# Reshaping a minibinder against a polyketide cyclase family protein

The surface covered by this binder combined strands bearing acidic and aromatic side chains, several proline-containing loops and one face of a helix. It belonged to a Streptomycetaceae protein of the polyketide cyclase / dehydrase and lipid transport family.

Target sequence: MIDVVDYQATRTIDARPERVFAEASDPRTLDHWLPRGVHVESARLPEVTVSHGEPAERDRALMRTEDDRLRVEWGTRDSSEYAGWLQVAAGAAGSSEVTVHLTFRDPGHAPPGGQVEAALGQSLDRLADQVRQHGERPR

Starting binder, 65 residues: MTRGERYEEIARRLYEKWRRTGDPDDLGSLIILLGFYRAKASTGDPDFEISPSFEEFMRDYFSSN

Predicted complex (target, then binder):
Amino acid sequence: MIDVVDYQATRTIDARPERVFAEASDPRTLDHWLPRGVHVESARLPEVTVSHGEPAERDRALMRTEDDRLRVEWGTRDSSEYAGWLQVAAGAAGSSEVTVHLTFRDPGHAPPGGQVEAALGQSLDRLADQVRQHGERPR
Amino acid sequence: MTRGERYEEIARRLYEKWRRTGDPDDLGSLIILLGFYRAKASTGDPDFEISPSFEEFMRDYFSSN
Repeated sequence: MIDVVDYQATRTIDARPERVFAEASDPRTLDHWLPRGVHVESARLPEVTVSHGEPAERDRALMRTEDDRLRVEWGTRDSSEYAGWLQVAAGAAGSSEVTVHLTFRDPGHAPPGGQVEAALGQSLDRLADQVRQHGERPR
Repeated sequence: MTRGERYEEIARRLYEKWRRTGDPDDLGSLIILLGFYRAKASTGDPDFEISPSFEEFMRDYFSSN
């Protein structure tokens, strides 16, 4: 039996769920809200090529969207050692409630929970900023 | 140097950066890197064997906080 650790963060974003989901699931802007050390080099869904680190190492992630559920899932094809999802739900008065969830197997090597959740929250705060800014930018 | 050894070197640098800055983005970058590394290692690919010293490093630093 393999132990797992789950991390989660939730934010309310003042935009319609479809709009928030479009921003969160767009491979062209995905790395604008992800941690800044991660870059998206190309995407041909379900495969997304990311690079990270200096010197950069490249990886292929699997990213699947379920548009009718406003849900994005990511991980690798061959392993559940690292997996995550993002879900957008309707909130009050035309707002959205966005949850991001991350699963990390082998809790003996898992980072501290509070700091992981702070990192997830910071990414959601950047997503919220992106949604607001794109609605205000004409270009 | 194997690709696994590169991942371990990058991970150590990200960890040191995060310890220095306290910036959640640096931890987030490390988490994502570790997720990919562990996934590759779990496939049994010899290029991605997690070294014993790195296992100890991760256990010591994250467990003790």

All structures and effects on binding described here came from computation, not experiment. Each variant was built from the best design so far and compared with it.

## R3E and R59K

Binder R3, in helix 1, formed a salt bridge with target E57, while R59, in helix 3, touched target H109. With R3E and R59K, the binder was predicted to bind about as strongly, and neither was kept. K59 still met H109, but E3 faced a like charge, suggesting that the original bridge was dispensable.

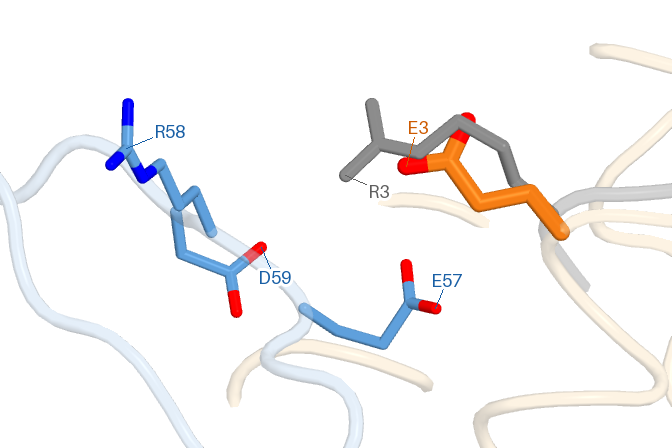
R3E near target E57, R58 and D59, with the old side chain gray, the new one orange and target residues blue. The close-ups each come from a single predicted structure, whose polar contacts are dashed; the text counts only contacts that most of the models share.

## L33F, F36L, A39Y and E55D

In helix 2, L33 touched target H52, F36 lay against target V50, H52, D59, A61 and T76, and A39 met T76. Binder E55 grazed target H109. Following these replacements, modelled binding was weaker. The smaller L36 reached only H52 and D59, a plausible cost, although the other changes may have contributed.

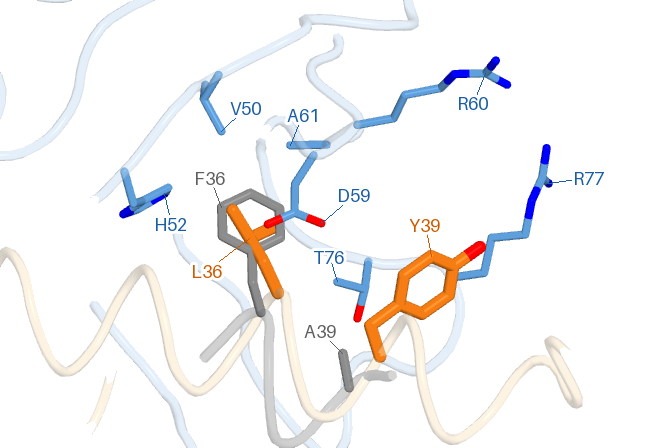
F36L and A39Y near target V50, H52, D59 and T76.

## W18Q and D25W

W18, in helix 1, rested on target Q115. D25, early in helix 2, paired with target R36 and R126 and hydrogen-bonded to Q122. Together, the replacements greatly decreased predicted affinity. No reliable binding arrangement emerged, but removing an acid from between two arginines was a likely cause.

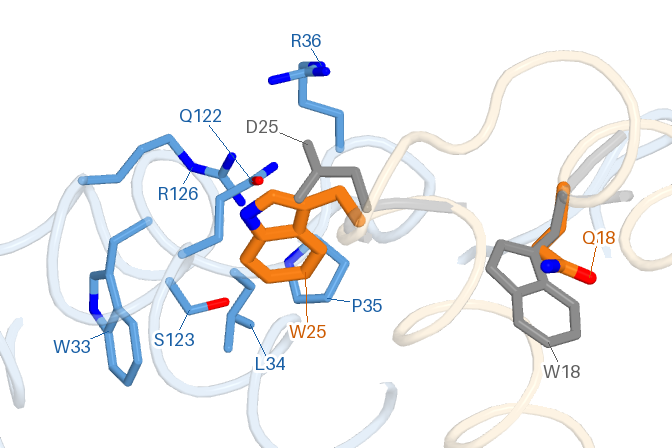
D25W and W18Q overlaid on the earlier design's pose, with target R36, Q122 and R126.

## D25I and F62G

D25 held the target's arginine pair, and F62, in the binder's tail, covered target A110, P111 and P112. This variant was flagged for a large predicted affinity loss. Its placement was uncertain, so the lost charge, the lost ring or both could have been responsible.

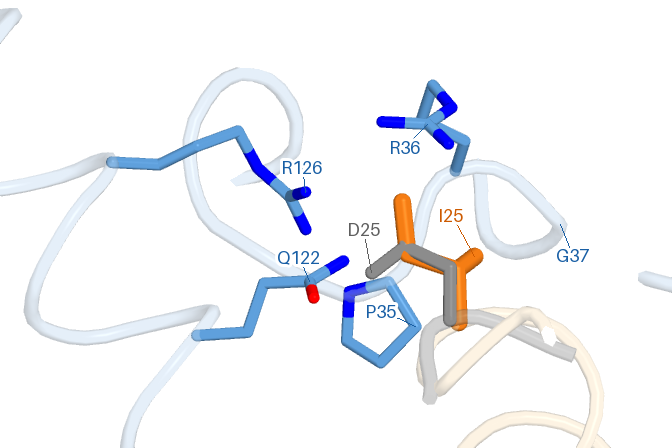
D25I overlaid on the earlier design's pose, near target R36 and R126.

## R38M and K40R

In helix 2, R38 leaned on target E81 and F104, and K40 formed a salt bridge with target D59. As for affinity, the variant was predicted to match the best design so far, which stayed in place. M38 met target H109 instead, while R40 only brushed D59 but preserved the positive charge.

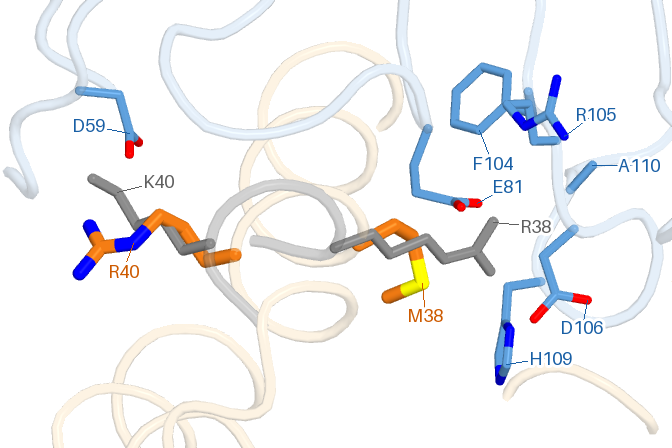
R38M and K40R near target D59, E81, F104 and H109.

## Y7N, I10Y, D25Y and L33T

In helix 1, Y7 hydrogen-bonded to target D59, and I10 touched target G53 and E57. D25 engaged the target's arginines, and L33 its H52. Edited this way, the binder was expected to bind less strongly. It could not be placed reliably, leaving the loss of D25 one suspect among several.

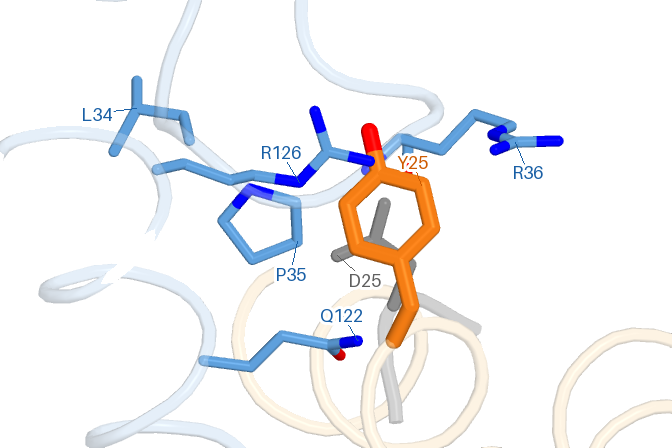
D25Y near target R36, Q122 and R126.

## D25E and G28W

D25 bridged target R36 and R126, while nearby G28 skimmed target P35 and A119. After both replacements, computed binding weakened. W28 reached target L102 and L120, but E25 lost the R36 salt bridge and the hydrogen bond to target Q122. Either the longer acid or the bulky ring may have disturbed the fit.

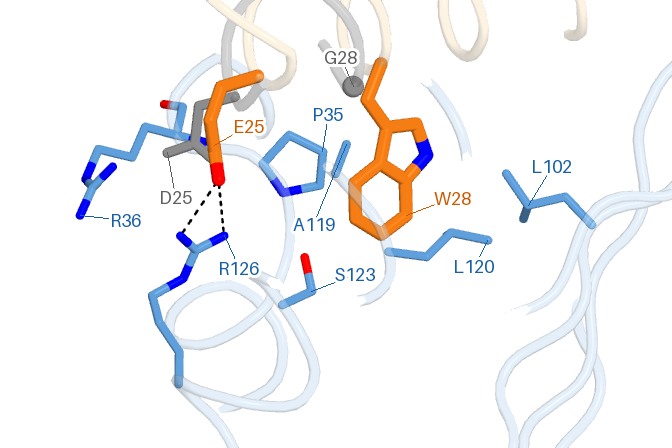
D25E and G28W near target P35, R36, L102 and R126.

## S29L and R38F

In helix 2, S29 hydrogen-bonded to the backbone of target G37, and R38 lay against target E81 and F104. The paired change increased predicted affinity, giving a new best design so far. L29 contacted target G37 and H52, and F38 target F104 and H109. Nonpolar packing apparently outweighed the lost hydrogen bond.

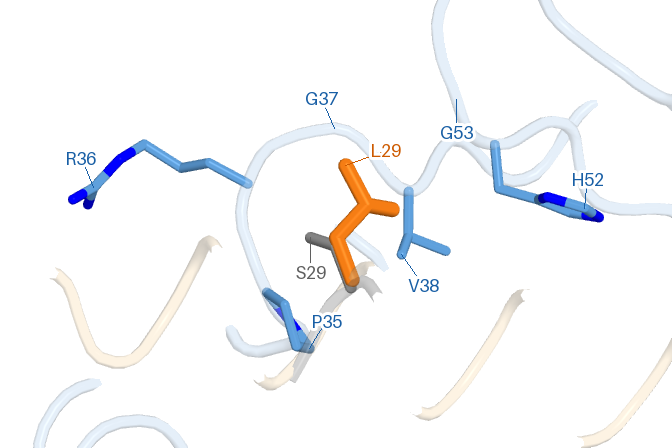
S29L near target G37, V38 and H52.

## Y7F and D25A

Y7 hydrogen-bonded to target D59, and D25 still paired with target R36 and R126. The prediction flagged a large loss of affinity, with no dependable pose. Both replacements removed polar groups, although the result fitted the earlier losses involving D25.

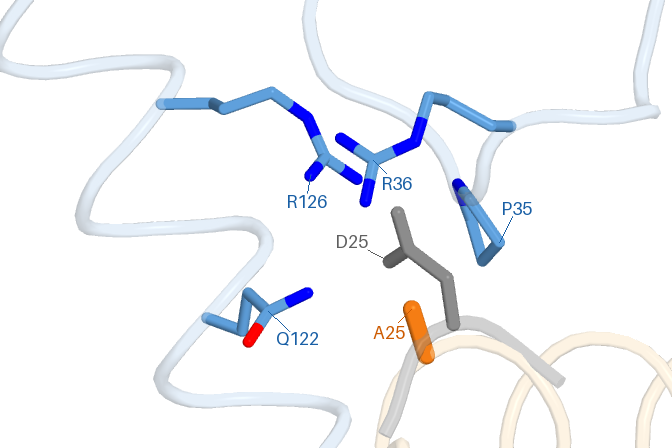
D25A overlaid on the earlier design's pose, near target R36, Q122 and R126.

## I31V and G35S

Midway along helix 2, I31 touched target Y82, F104 and V116, while G35 scarcely reached Y82. For this pair, the prediction was tighter binding, and both were carried forward. V31 met target P111, and S35 settled against Y82. Trimming one side chain while extending its neighbour may have improved the fit.

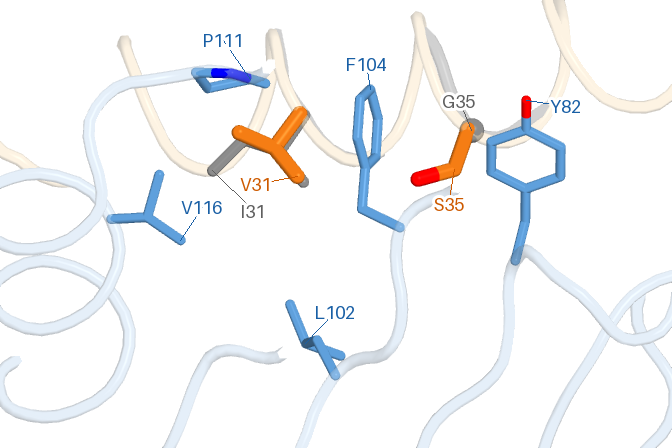
I31V and G35S near target Y82, F104, P111 and V116.

## L33H, F48S, E55L and D60E

L33 touched target H52, and E55, in helix 3, grazed target H109. Binder F48 and D60 made no lasting contact. With all four replaced, the binder was predicted to bind more strongly and became the best design so far. H33 added a hydrogen bond to H52, and L55 found the nonpolar ring of target P107. Either could have helped, as could a new salt bridge from binder K17 to target E54.

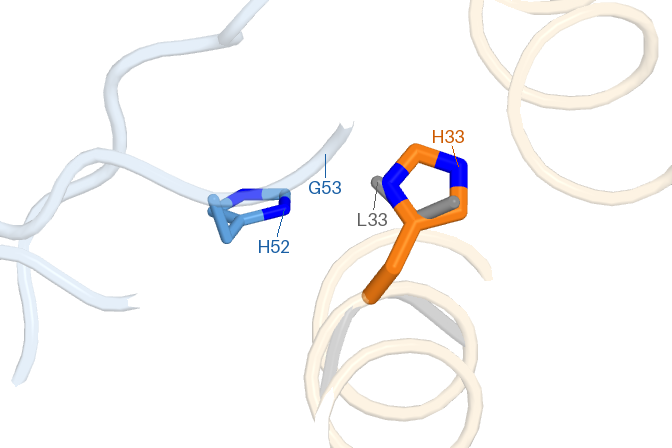
L33H near target H52 and G53.

## L29F and K40E

L29 rested on target G37 and H52, and K40 now bridged target D59 and D78. Following the replacements, modelled binding was far weaker. F29 touched more of the target, but binder H33 lost its packing on H52, and E40 had no stable partner. Repulsion from the aspartates seemed likely, perhaps compounded by crowding.

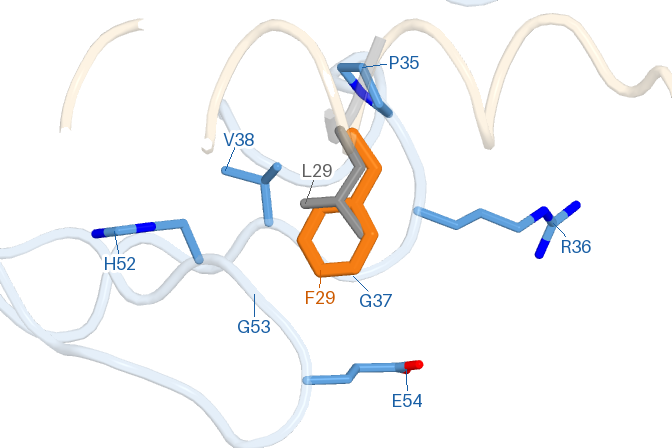
L29F near target G37, V38, H52 and G53.

## A39L and K40Q

A39 sat against target T76 and Y82, beside the salt bridges from K40 to target D59 and D78. These replacements sharply decreased predicted affinity. Q40 offered only a hydrogen bond to D59, and L39 lost Y82, suggesting a penalty for missing charge, added bulk or both.

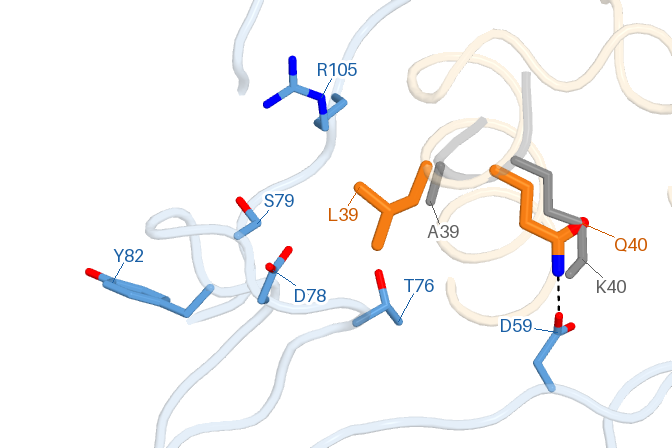
A39L and K40Q near target D59, T76, D78 and Y82.

## Y7K, I32T, R59Y and F62N

Y7 contacted target H52, E57 and D59, and I32 target P35 and V38. R59 and F62 lined the target loop from H109 to P112. The variant was flagged as likely to leave affinity about unchanged in the model, and was not kept. K7 formed salt bridges with E57 and D59, and N62 hydrogen-bonded to the loop's backbone, possibly offsetting reduced packing.

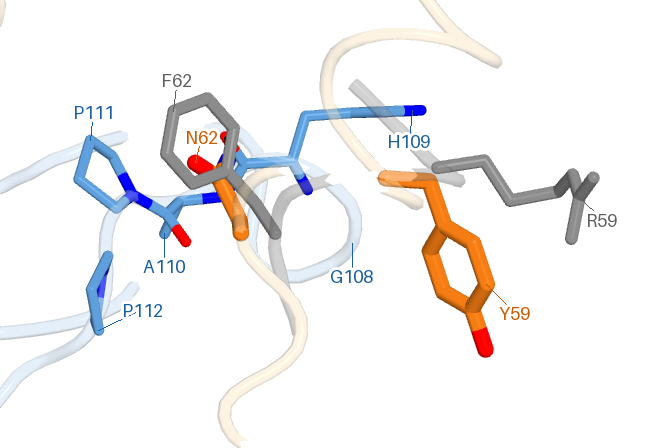
F62N and R59Y near target H109, A110 and P112.

## S35G and L55E

S35 touched target Y82, and L55 target P107. On restoring both starting residues, the binder was predicted to bind more loosely. G35 hardly reached Y82, and E55 had no steady partner, supporting the value of at least one of those contacts.

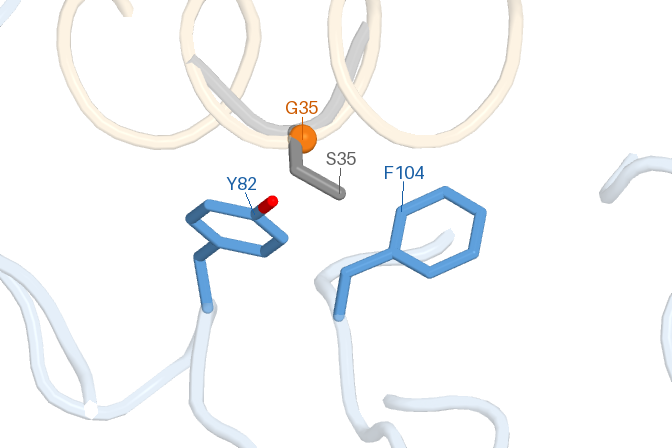
S35G near target Y82 and F104.

## H33F and F38I

H33 hydrogen-bonded to target H52, while F38 nestled among target Y82, F104, D106 and P107. With both replaced, the binder was expected to bind much less strongly. F33 could not supply the hydrogen bond, and I38 retained only F104. Both losses may have mattered.

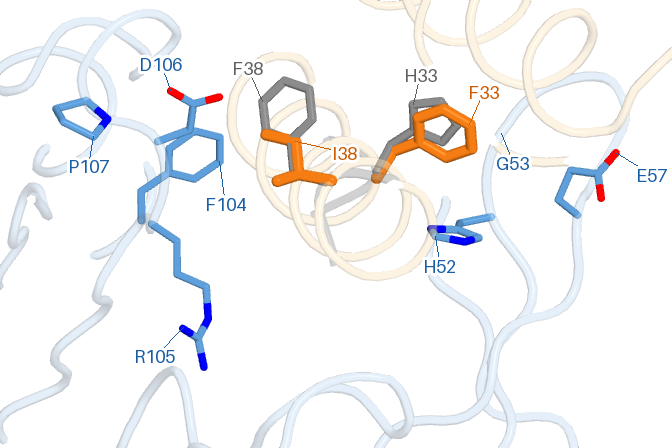
F38I and H33F near target H52, F104, D106 and P107.

## I10V, V31Q, S42N and F62M

I10 touched target G53, E54, P55 and E57, and V31 target F104, P111 and V116. S42 brushed target S79, and F62 covered target A110 to P112. After these replacements, computed binding was weaker. V10 and Q31 each lost partners, N42 lost contact, and M62 stayed on the loop. Polar glutamine in a nonpolar patch was one plausible cause.

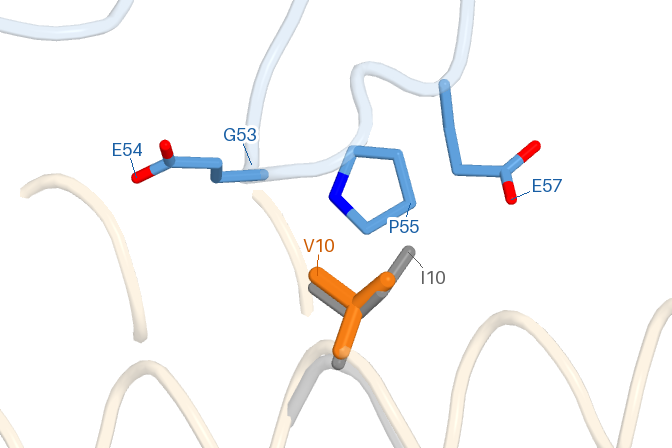
I10V near target G53, E54, P55 and E57.

## What the target wants from a binder

The best design overall carried S29L, I31V, L33H, G35S, R38F, F48S, E55L and D60E. It was predicted to bind far more strongly than the start, with a confidently modelled interface.

Final sequence: MTRGERYEEIARRLYEKWRRTGDPDDLGLLVIHLSFYFAKASTGDPDSEISPSFLEFMREYFSSN

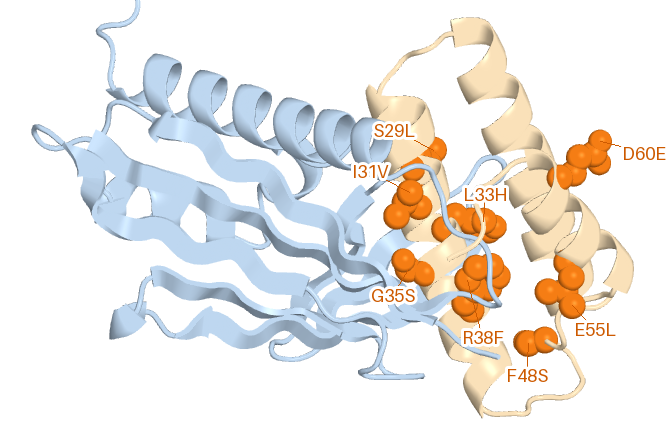
The final complex, with the target pale blue, the binder pale orange and side chains that differ from the start as orange spheres.

Because replacements came in groups, preferences at single positions remained inferences. The predictions favored a binder whose helix 2 was anchored by charge at both ends: aspartate at 25 for target R36 and R126, and a positive residue at 40 for target D59 and D78.

Between those anchors, they favored leucine at 29 and a hydrogen-bonding histidine at 33 beside target H52, aromatic rings at 36 and 38, and compact side chains at 31, 35 and 39 around target Y82 and F104. Leucine at 55 suited target P107, while binder positions 3, 7, 59 and 62 tolerated some change. The predictions argued against replacing D25, removing the charge at 40, swapping either central ring for a branched side chain, or adding bulk at 39.